# Tuning a Nanobody Against a Gulosibacter Response Regulator

Our target is a response regulator transcription factor from Gulosibacter, possibly just one domain of it. The site spans helices and neighbouring loops, where hydrophobic side chains lie among charged ones.

Target sequence: MARIDVVIADQHHLVRAGFSLILQSLDGVNVAEADSVDGAVELVAKHRPRLVLISVKLGERSGFELTRRIRQLGEPQPRILIMVGSRDGDVAELVTRSGADGTVAKYATPEEIVASVRGAVAA

Starting binder, a nanobody of 117 residues: DVQLVESGGGVVQPGGSLRLSCVASGYINGFMLMGWYRQAPGKEREKVAHIFSEEFIVYADSAKGRFTISRDESKNTVYLQMNSLRPEDTAAYYCRALDLVTDEPYWGQGTLVTVSS

Here is the predicted structure of the unmutated complex.
């Protein structure tokens, strides 16, 4: 089965690998990775994942731009979480303005990452 | 390290206009959320507006329709155009930058706006 449940968009291979390793330990969860806005849009358009995790920075482009482009793809839409280091209130408003559904901490524990994925996939 | 310097404050009559400027210097990257906050005497500091890019702007309800935030990335400058000023807009106005990569916030020292008849 070539189903992709989660797309992780981050330019840093170590961050992607950490999240992927944790998520791939979950039975029945398939993960794909992208290191650019265009690559992520292509994966989402092709696979229509239930969840996308997006870094604020993707090279010189932003995860907020990526969020907007995904929202323009039409239905079905994934849940989108922005990977942040801080839960500052201004970041939360920016995340909402971009069309994302929420945030996940970059330094979240494996349990927190799993909880975020399960919450997004179950919805 | 980022330093923010505000200018453009002053005294103006109700219905008047002012344009605030905030010049950023130091290690500036393209992932700064820039904004304006204000604090009236005896009140808590409140958001007025913030901008990441022309497509990602948020205004407080009190600012909508009267204030316009803008950004000139080539000059590392953020502006707040304030029109139709009211006495309730009297406050110290502070520029804020939040580095979305490092999560480090920076504040300016503020510029005073007084709206009185």
């Amino acid at each position: 089965m070539a189903r992709i449940d989660v797309v992780i968009a981050d330019q840093h291979h170590l961050v992607r690998a950490g999240f992927s390793l944790i998520l791939q330990s979950l039975d029945g969860v398939n993960v794909a990775e992208a290191d650019s806005v265009d690559g992520a849009v292509e994966l989402v358009a092709k696979h229509r994942p239930r969840l996308v995790l997006i870094s604020v920075k993707l090279g010189e482009r932003s995860g907020f731009e990526l969020t907007r482009r995904i929202r323009q793809l039409g239905e079905p839409q994934p849940r989108i979480l922005i990977m942040v280091g801080s839960r500052d209130g201004d970041v939360a408003e920016l995340v909402t303005r971009s069309g994302a559904d929420g945030t996940v901490a970059k330094y979240a524990t494996p349990e927190e990452i799993v909880a975020s994925v399960r919450g997004a996939v179950a919805a | 390290d980022v330093q923010l310097v505000e200018s453009g404050g002053g005294v103006v009559q109700p219905g008047g206009s002012l344009r605030l400027s905030c010049v950023a210097s130091g290690y500036i990257n393209g992932f700064m959320l820039m904004g304006w906050y204000r604090q009236a005497p005896g009140k808590e500091r409140e958001k007025v507006a913030h901008i990441f890019s022309e497509e990602f702007i948020v205004y407080a309800d009190s600012a909508k329709g009267r204030f316009t935030i803008s950004r000139d990335e080539s000059k590392n400058t953020v502006y707040l155009q304030m029109n139709s000023l009211r006495p309730e807009d009297t406050a110290a106005y502070y520029c804020r930058a939040l580095d979305l990569v490092t999560d480090e916030p920076y504040w300016g020292q503020g510029t005073l706006v007084t709206v009185s008849s």

Residues are numbered sequentially along each chain, with no antibody scheme. All structures and binding effects here are computed predictions, not measurements.

The target's helices offer hydrophobic Phe64, Val91 and Leu94, acidic Asp90 and Glu93, and basic Arg68 and Arg97, while its loops add Lys57 and Asp88. The binder meets them with its three variable loops, CDR1 to CDR3, and part of its framework. We compare each mutant with the parent sequence, meaning the best design so far, and carry its mutations forward only if it does better.

## Mutant 1

Problem: We change Phe31 to Gly in CDR1, and Glu55 to Asp and Val58 to Phe in CDR2. Phe31 rests on the target's Lys57 loop, Glu55 makes a backbone hydrogen bond with target Arg68, and Val58 meets target Glu93 and Arg97. Is predicted binding better, or not?

Solution: Not. It's predicted to be far worse, with no reliable placement on the target. Removing the ring at 31 may leave the target loop unsupported.

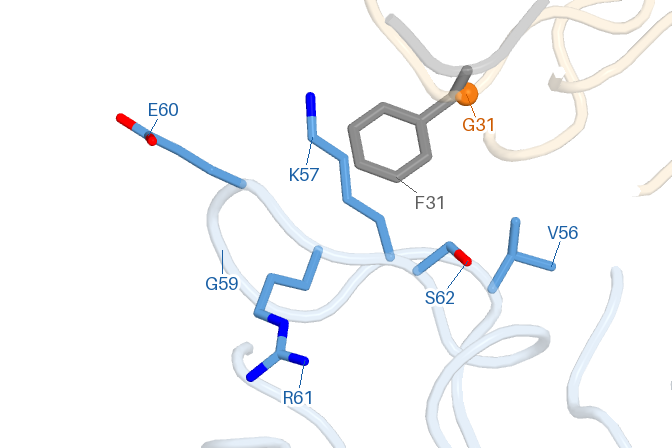
Phe31 to Gly near target Lys57, Arg61 and Ser62, with the old side chain gray, the new residue orange and the target blue. Only one of the repeated predictions is pictured each time, with dashes for its possible hydrogen bonds; the discussion ignores those that don't recur across predictions.

## Mutant 2

Problem: Consider Met32 to Tyr in CDR1, with Phe52 to Leu, Ile57 to Pro and Val58 to Phe in CDR2. Met32 has no lasting contact, Phe52 covers target Ser62, Phe64 and Leu94, and Ile57 and Val58 lie by target Arg97. Would this binder hold on more firmly?

Solution: No, it is expected to hold far less firmly. Its position becomes uncertain, perhaps because leucine covers less of the hydrophobic patch or proline strains CDR2.

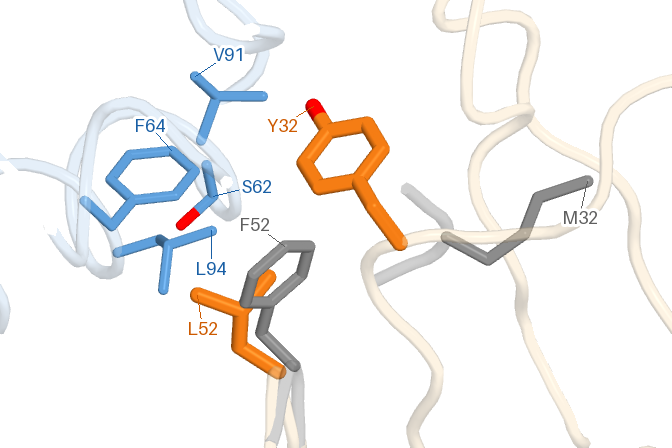
Phe52 to Leu and Met32 to Tyr, overlaid on the parent's pose, with target Phe64, Val91 and Leu94.

## Mutant 3

Problem: Take Ile57 to Thr, plus Leu98 to Phe, Val101 to Ile and Thr102 to Val in CDR3. Ile57 grazes target Arg97, Leu98 meets target Asp88, Val101 meets target Lys57, and Thr102 has no regular partner. Is this mutant predicted to bind more strongly?

Solution: Yes, it is predicted to bind more strongly, and it becomes the parent sequence. Thr57 gains a backbone hydrogen bond with target Arg97, while positions 101 and 102 gain no partners. Phe98 reaches target Val91, as do binder Leu33 and Leu100, though Leu100 leaves target Phe64. The larger ring plausibly completes a hydrophobic cluster, but we cannot credit any one mutation.

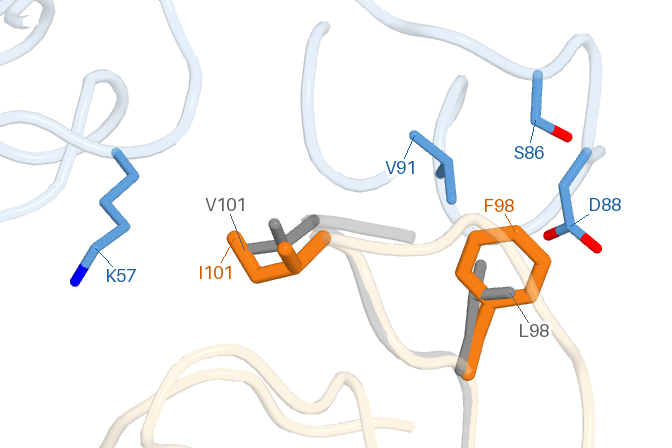
Leu98 to Phe and Val101 to Ile, with target Lys57, Asp88 and Val91.

## Mutant 4

Problem: Suppose we introduce Asn29 to Asp, Glu55 to Asp, Thr57 to Ile and Phe98 to Leu. Asn29 in CDR1 has no stable contact, Glu55 now forms a salt bridge with target Arg68, and Thr57 and Phe98 hold their new contacts. What happens to binding?

Solution: It is predicted to weaken greatly. Asp29 brushes target Lys57, and Asp55 has only a backbone hydrogen bond with target Arg68. Position 57 releases target Arg97 and the cluster around target Val91 comes apart, so the two reversions are likely contributors.

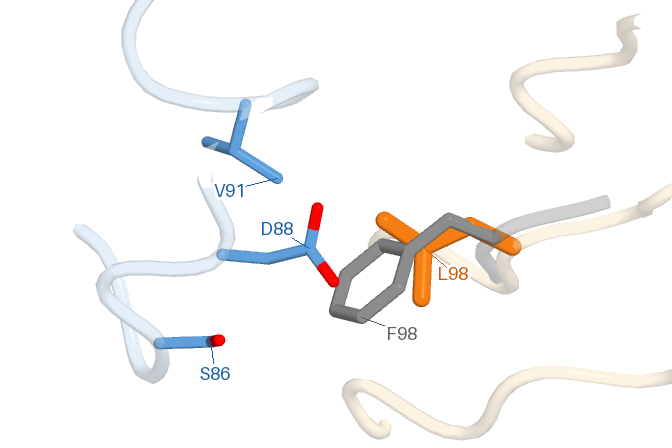
Phe98 to Leu, with target Ser86, Asp88 and Val91.

## Mutant 5

Problem: Next come Phe31 to Trp, Leu33 to Met and Arg96 to Lys. In CDR1, Phe31 lies on the target's Lys57 loop and Leu33 on target Asp90, Val91 and Leu94. Arg96 in CDR3 forms salt bridges with target Asp88 and Asp90. May I ask whether this is bad news for binding?

Solution: Yes, the prediction is very bad news, and no convincing complex emerges. Lysine keeps the charge but may not span two carboxylates as arginine can, and tryptophan may be too bulky.

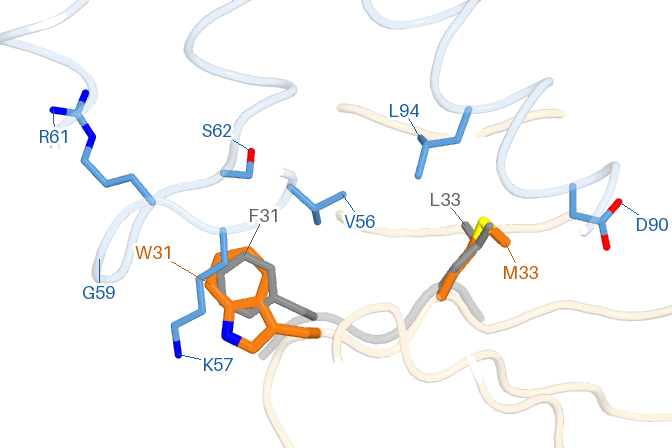
Phe31 to Trp and Leu33 to Met, with target Lys57, Arg61, Asp90 and Leu94.

## Mutant 6

Problem: We try Phe31 to Leu, Phe98 to Leu and Ile101 to Ala. Phe31 and Ile101 both touch target Lys57, while Phe98 covers target Asp88 and Val91. Does this reduce binding?

Solution: Yes, it sharply reduces predicted binding, leaving no dependable pose. All three side chains shrink, so they probably bury less surface.

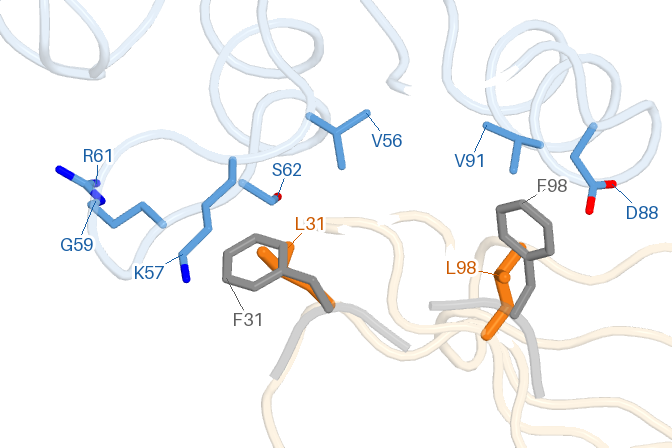
Phe31 to Leu and Phe98 to Leu, with target Lys57, Arg61, Asp88 and Val91.

## Mutant 7

Problem: Now take Ile28 to Thr, Thr57 to Pro, Val58 to Phe and Phe98 to Leu. Ile28 in CDR1 has no persistent contact, Thr57 and Val58 engage target Arg97, and Phe98 meets target Asp88 and Val91. Is binding better afterwards, or not?

Solution: Not. It's computed to be much worse. Thr28 stays unengaged, Pro57 loses the hydrogen bond, and Phe58 meets target Glu93, whose salt bridge with binder Lys47 disappears. Neither Leu98 nor Leu100 reaches target Val91, suggesting again that this cluster matters.

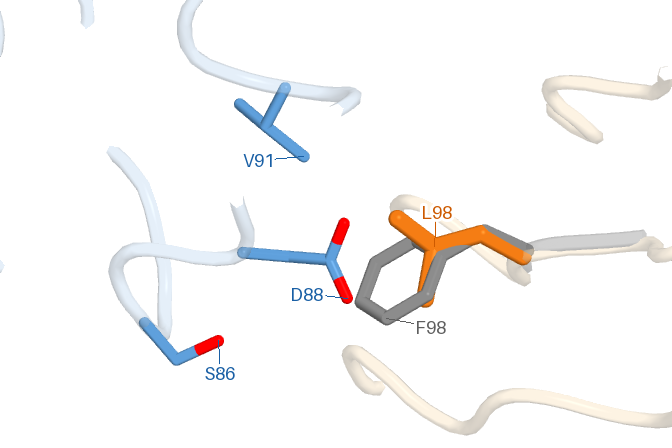
Phe98 to Leu beside target Ser86, Asp88 and Val91.

## Mutant 8

Problem: Consider Leu33 to Phe, Glu55 to Ile, Arg96 to His and Asp103 to Asn. Leu33 sits against the target's Val91 helix. Glu55 pairs with target Arg68, Arg96 with target Asp88 and Asp90, and Asp103 in CDR3 with target Lys106. Would this binder grip more firmly?

Solution: No, far less firmly by prediction, and its orientation is unresolved. Giving up three charged side chains that form salt bridges is a plausible cause.

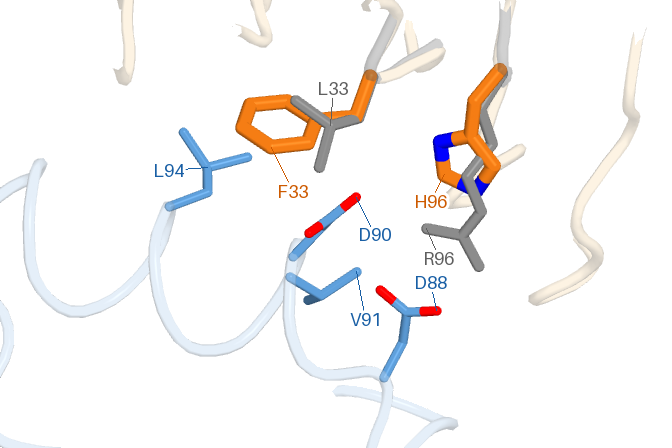
Leu33 to Phe and Arg96 to His, overlaid on the parent's pose, with target Asp88, Asp90 and Leu94.

## Mutant 9

Problem: Within CDR2, we change Ser53 to Asp, Glu55 to Asp and Val58 to Phe. Ser53 has no regular partner, Glu55 pairs with target Arg68, and Val58 leans on target Arg97. Is this mutant predicted to bind more strongly?

Solution: Yes, modelled binding is stronger, and all three mutations enter the parent sequence. Asp53 makes no lasting contact, Asp55 trades the salt bridge for a backbone hydrogen bond, and Phe58 spans target Glu93 and Arg97. Broader packing may help, but Asp55 and Phe58 also occur in losing mutants, so the contacts do not fully explain the gain.

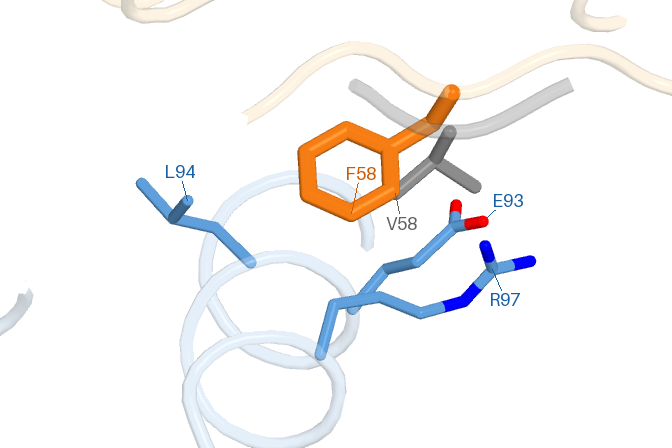
Val58 to Phe, with target Glu93, Leu94 and Arg97.

## Mutant 10

Problem: Suppose we introduce Phe52 to Ile, Phe56 to Leu, Arg96 to Asp and Phe98 to Gln. The two CDR2 rings share target Phe64 and Leu94, Arg96 pairs with target Asp88 and Asp90, and Phe98 reaches target Val91. What happens to binding?

Solution: It is expected to weaken severely, and no trustworthy arrangement appears. Asp96 probably repels the target's aspartates, while losing three rings likely thins the hydrophobic contact.

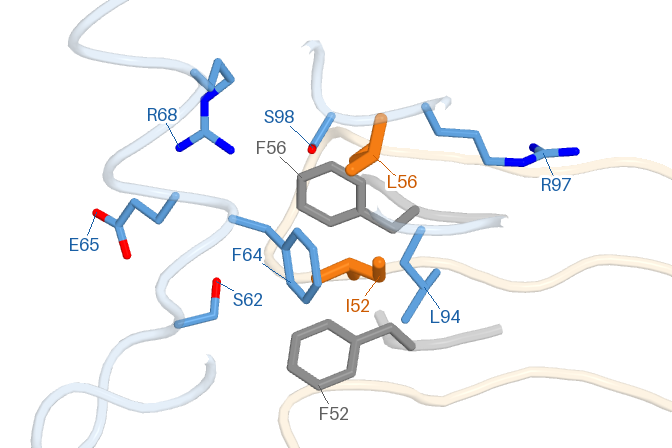
Phe56 to Leu and Phe52 to Ile, with target Phe64, Arg68 and Leu94.

## Mutant 11

Problem: Take Phe52 to Gly, Phe56 to Asn and Ile101 to Leu. Both rings lie on target Phe64 and Leu94, while Ile101 touches target Lys57 and makes a backbone hydrogen bond with target Lys106. Is this, if I may ask, bad news for binding?

Solution: Yes, predicted binding falls steeply, with no clear docking position. Glycine has no side chain and asparagine is small and polar, so the hydrophobic patch probably goes uncovered.

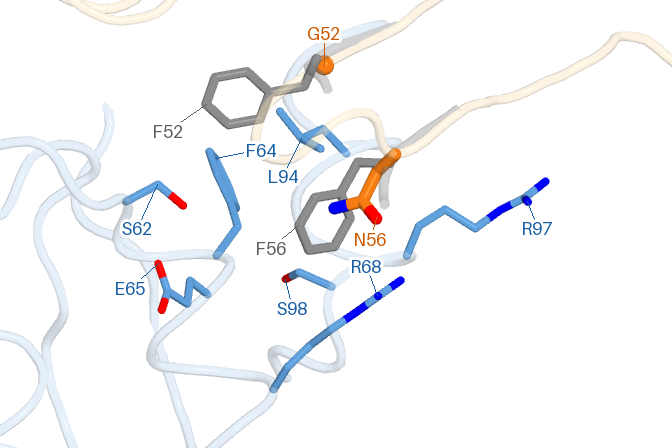
Phe56 to Asn and Phe52 to Gly, overlaid on the parent's pose, with target Phe64, Arg68 and Leu94.

## Mutant 12

Problem: We try Phe52 to Tyr, Phe58 to Asn and Asp103 to Glu. Phe52 meets target Ser62, Phe64 and Leu94, Phe58 meets target Glu93 and Arg97, and Asp103 bonds to the target's Gly85 backbone and Lys106. Does this reduce binding?

Solution: Yes, computed binding drops greatly, and the binder cannot be placed with confidence. An added hydroxyl or a longer acid may not fit a snug site, though losing the ring at 58 could also contribute.

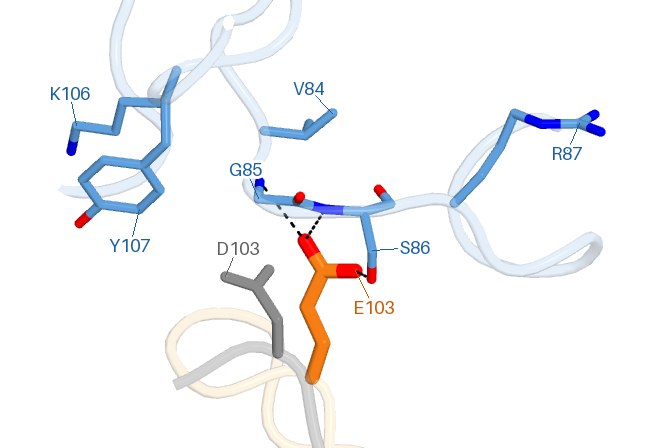
Asp103 to Glu, with target Gly85, Ser86 and Lys106.

## Mutant 13

Problem: Here we change Phe31 to Leu, Asp55 to Gln and Phe98 to Tyr. Phe31 touches target Val56, Lys57, Arg61 and Ser62, Asp55 has its backbone bond with target Arg68, and Phe98 covers target Ser86, Asp88 and Val91. Is binding better, or not?

Solution: Not. It's predicted to be worse. Gln55 hydrogen bonds to target Arg68, and Tyr98 to target Ser86 while still covering Val91. However, Leu31 loses target Arg61, and binder Leu100 loses target Val56. The polar contacts apparently do not repay the lost packing.

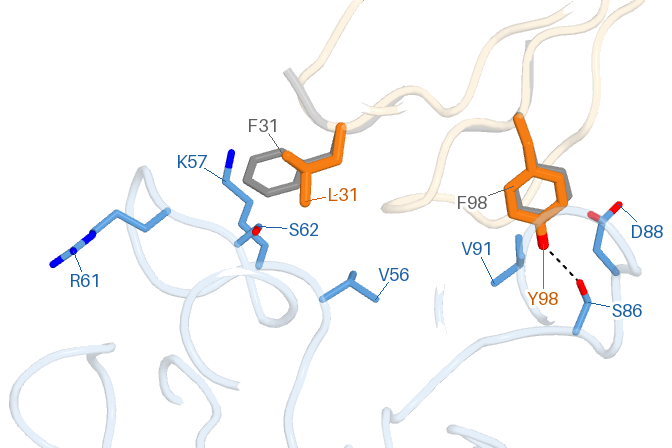
Phe31 to Leu and Phe98 to Tyr, with target Val56, Arg61, Ser86 and Val91.

## Mutant 14

Problem: Consider Phe31 to Ser, His50 to Tyr and Asp103 to Thr. Phe31 rests on the target's Lys57 loop, His50 in CDR2 touches target Asp90, and Asp103 engages target Gly85 and Lys106. Would this binder hold on more firmly?

Solution: No, its predicted hold is much weaker, with no well-defined complex. Serine probably cannot replace the ring, threonine cannot form a salt bridge, and tyrosine may crowd target Asp90.

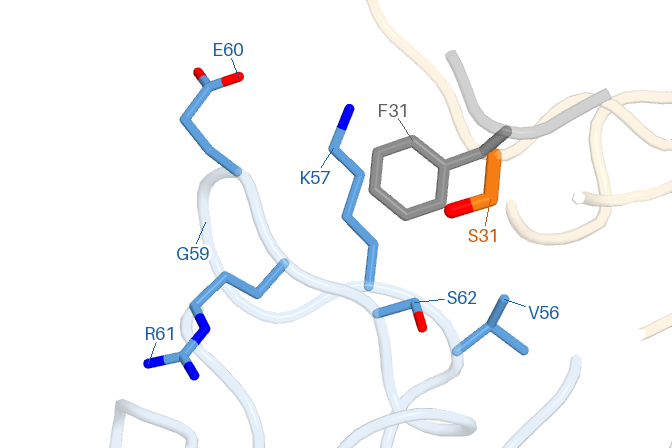
Phe31 to Ser, with target Val56, Lys57, Arg61 and Ser62.

## Mutant 15

Problem: Take Leu33 to Tyr, Asp55 to Val, Phe56 to Met and Ile101 to Asn. Leu33 and Phe56 share target Leu94, Asp55 and Phe56 meet target Arg68, and Ile101 touches target Lys57. Is this mutant predicted to bind more strongly?

Solution: No, it is predicted to bind far more weakly, and its pose is doubtful. Tyrosine may be too large beside the target helix, and flexible methionine may be a poor substitute for a flat ring.

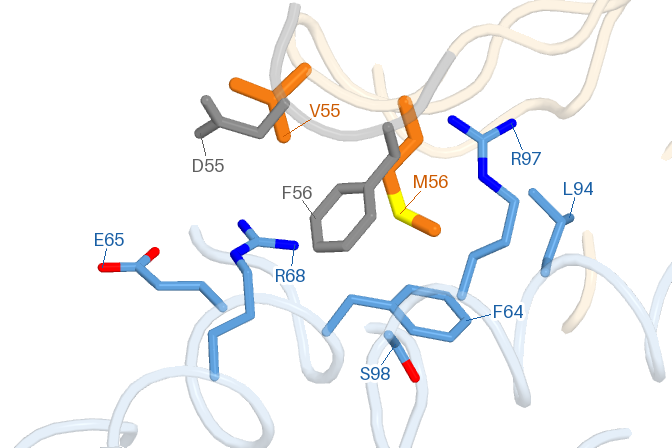
Phe56 to Met and Asp55 to Val, with target Phe64, Arg68 and Leu94.

## Mutant 16

Problem: Suppose we introduce Phe58 to Val, Glu104 to Asp and Pro105 to Ser. Phe58 lies across target Glu93 and Arg97, while the two CDR3 residues have no lasting contacts. What happens to binding?

Solution: It is predicted to improve, and this mutant becomes the parent sequence. Val58 touches target Leu94 and Arg97, while Asp104 and Ser105 remain unengaged. Binder Lys47 and His50 also reach target Leu94, and Tyr59 gains a backbone hydrogen bond with target Arg97. In exchange, Leu33 and His50 leave target Asp90, and Leu33 leaves target Val91. Removing proline may let the interface settle differently, but no mutant tests that alone.

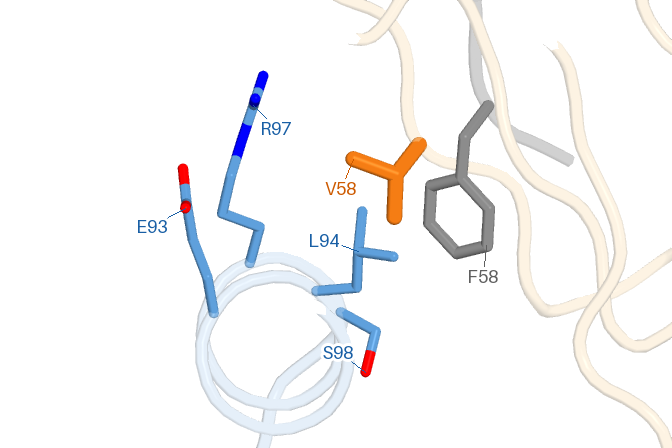
Phe58 to Val, with target Glu93, Leu94 and Arg97.

## Mutant 17

Problem: Next come Asp53 to Tyr, Phe98 to Arg, Leu100 to Trp and Asp103 to Gln. Asp53 skims target Arg68, Phe98 and Leu100 share target Val91, and Asp103 now hydrogen bonds to the target's Arg87 backbone. May I ask whether this is bad news for binding?

Solution: Yes, expected binding is far poorer, with no credible fit. Although acids lie nearby, arginine probably suits target Val91 badly, and tryptophan may overfill the space that leucine occupies.

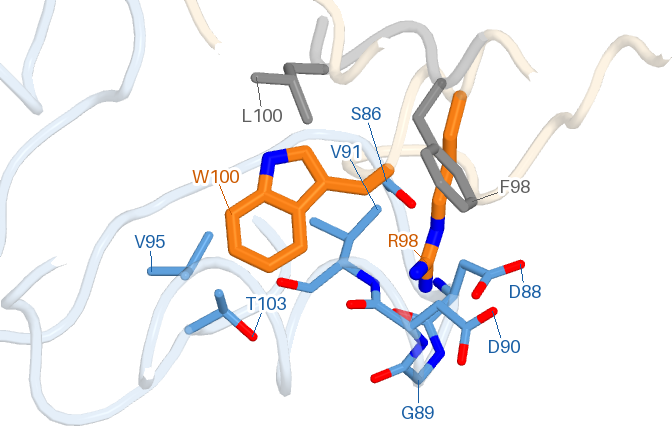
Leu100 to Trp and Phe98 to Arg, overlaid on the parent's pose, with target Asp88, Asp90 and Val91.

## Mutant 18

Problem: We try Phe31 to Asp, Phe98 to Leu and Val102 to Thr. Phe31 covers the target's Lys57 loop, Phe98 meets target Asp88, Asp90 and Val91, and Val102 grazes target Gly85 and Ser86. Does this reduce binding?

Solution: Yes, it greatly reduces predicted binding. Asp31 only brushes target Lys57, Leu98 retains only target Asp88, and Thr102 has no stable partner. Binder Lys47 and His50 leave target Leu94, and Tyr59 loses its hydrogen bond. Contacts gained elsewhere, such as Phe56 with target Arg68, apparently cannot offset these losses.

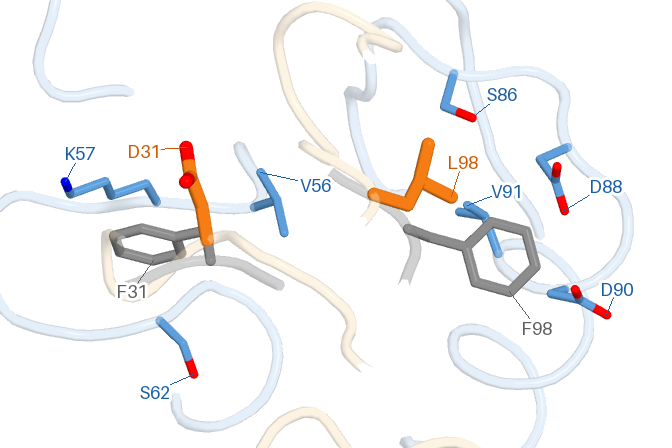
Phe31 to Asp and Phe98 to Leu, with target Lys57, Asp88 and Val91.

## What the target asks of a binder

The best design is mutant 16, predicted to bind far better than the start. It carries Ser53 to Asp, Glu55 to Asp, Ile57 to Thr, Leu98 to Phe, Val101 to Ile, Thr102 to Val, Glu104 to Asp and Pro105 to Ser, with position 58 back at valine.

Final sequence: DVQLVESGGGVVQPGGSLRLSCVASGYINGFMLMGWYRQAPGKEREKVAHIFDEDFTVYADSAKGRFTISRDESKNTVYLQMNSLRPEDTAAYYCRAFDLIVDDSYWGQGTLVTVSS

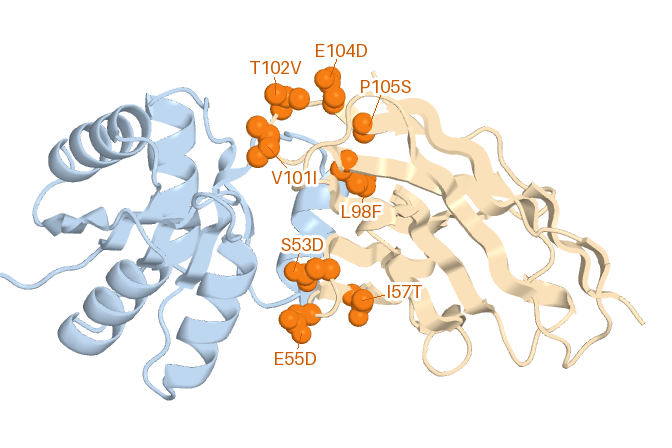
The final complex, with the target pale blue, the binder pale orange and side chains that differ from the start as orange spheres.

Because the mutations come in groups, each position's role is an inference. The predictions favor phenylalanine at four binder positions: 31 against the target's Lys57 loop, 52 and 56 around target Phe64, and 98 on target Val91, supported by binder Leu100.

Around these rings, they favor complementary polar groups. Binder Arg96 pairs with target Asp88 and Asp90, framework Lys47 with target Asp90 and Glu93, and an acid at 55 with target Arg68. Binder Tyr37 hydrogen bonds to target Asp90, and Asp103 to the backbone of the target's Gly85 to Arg87 loop. Binder position 58 accepts valine or phenylalanine, depending on the accompanying mutations.

The predictions disfavor shrinking the four rings or making them polar, adding bulk at binder positions 33, 50 or 100, and replacing Arg96 or Asp103, even with residues of the same charge.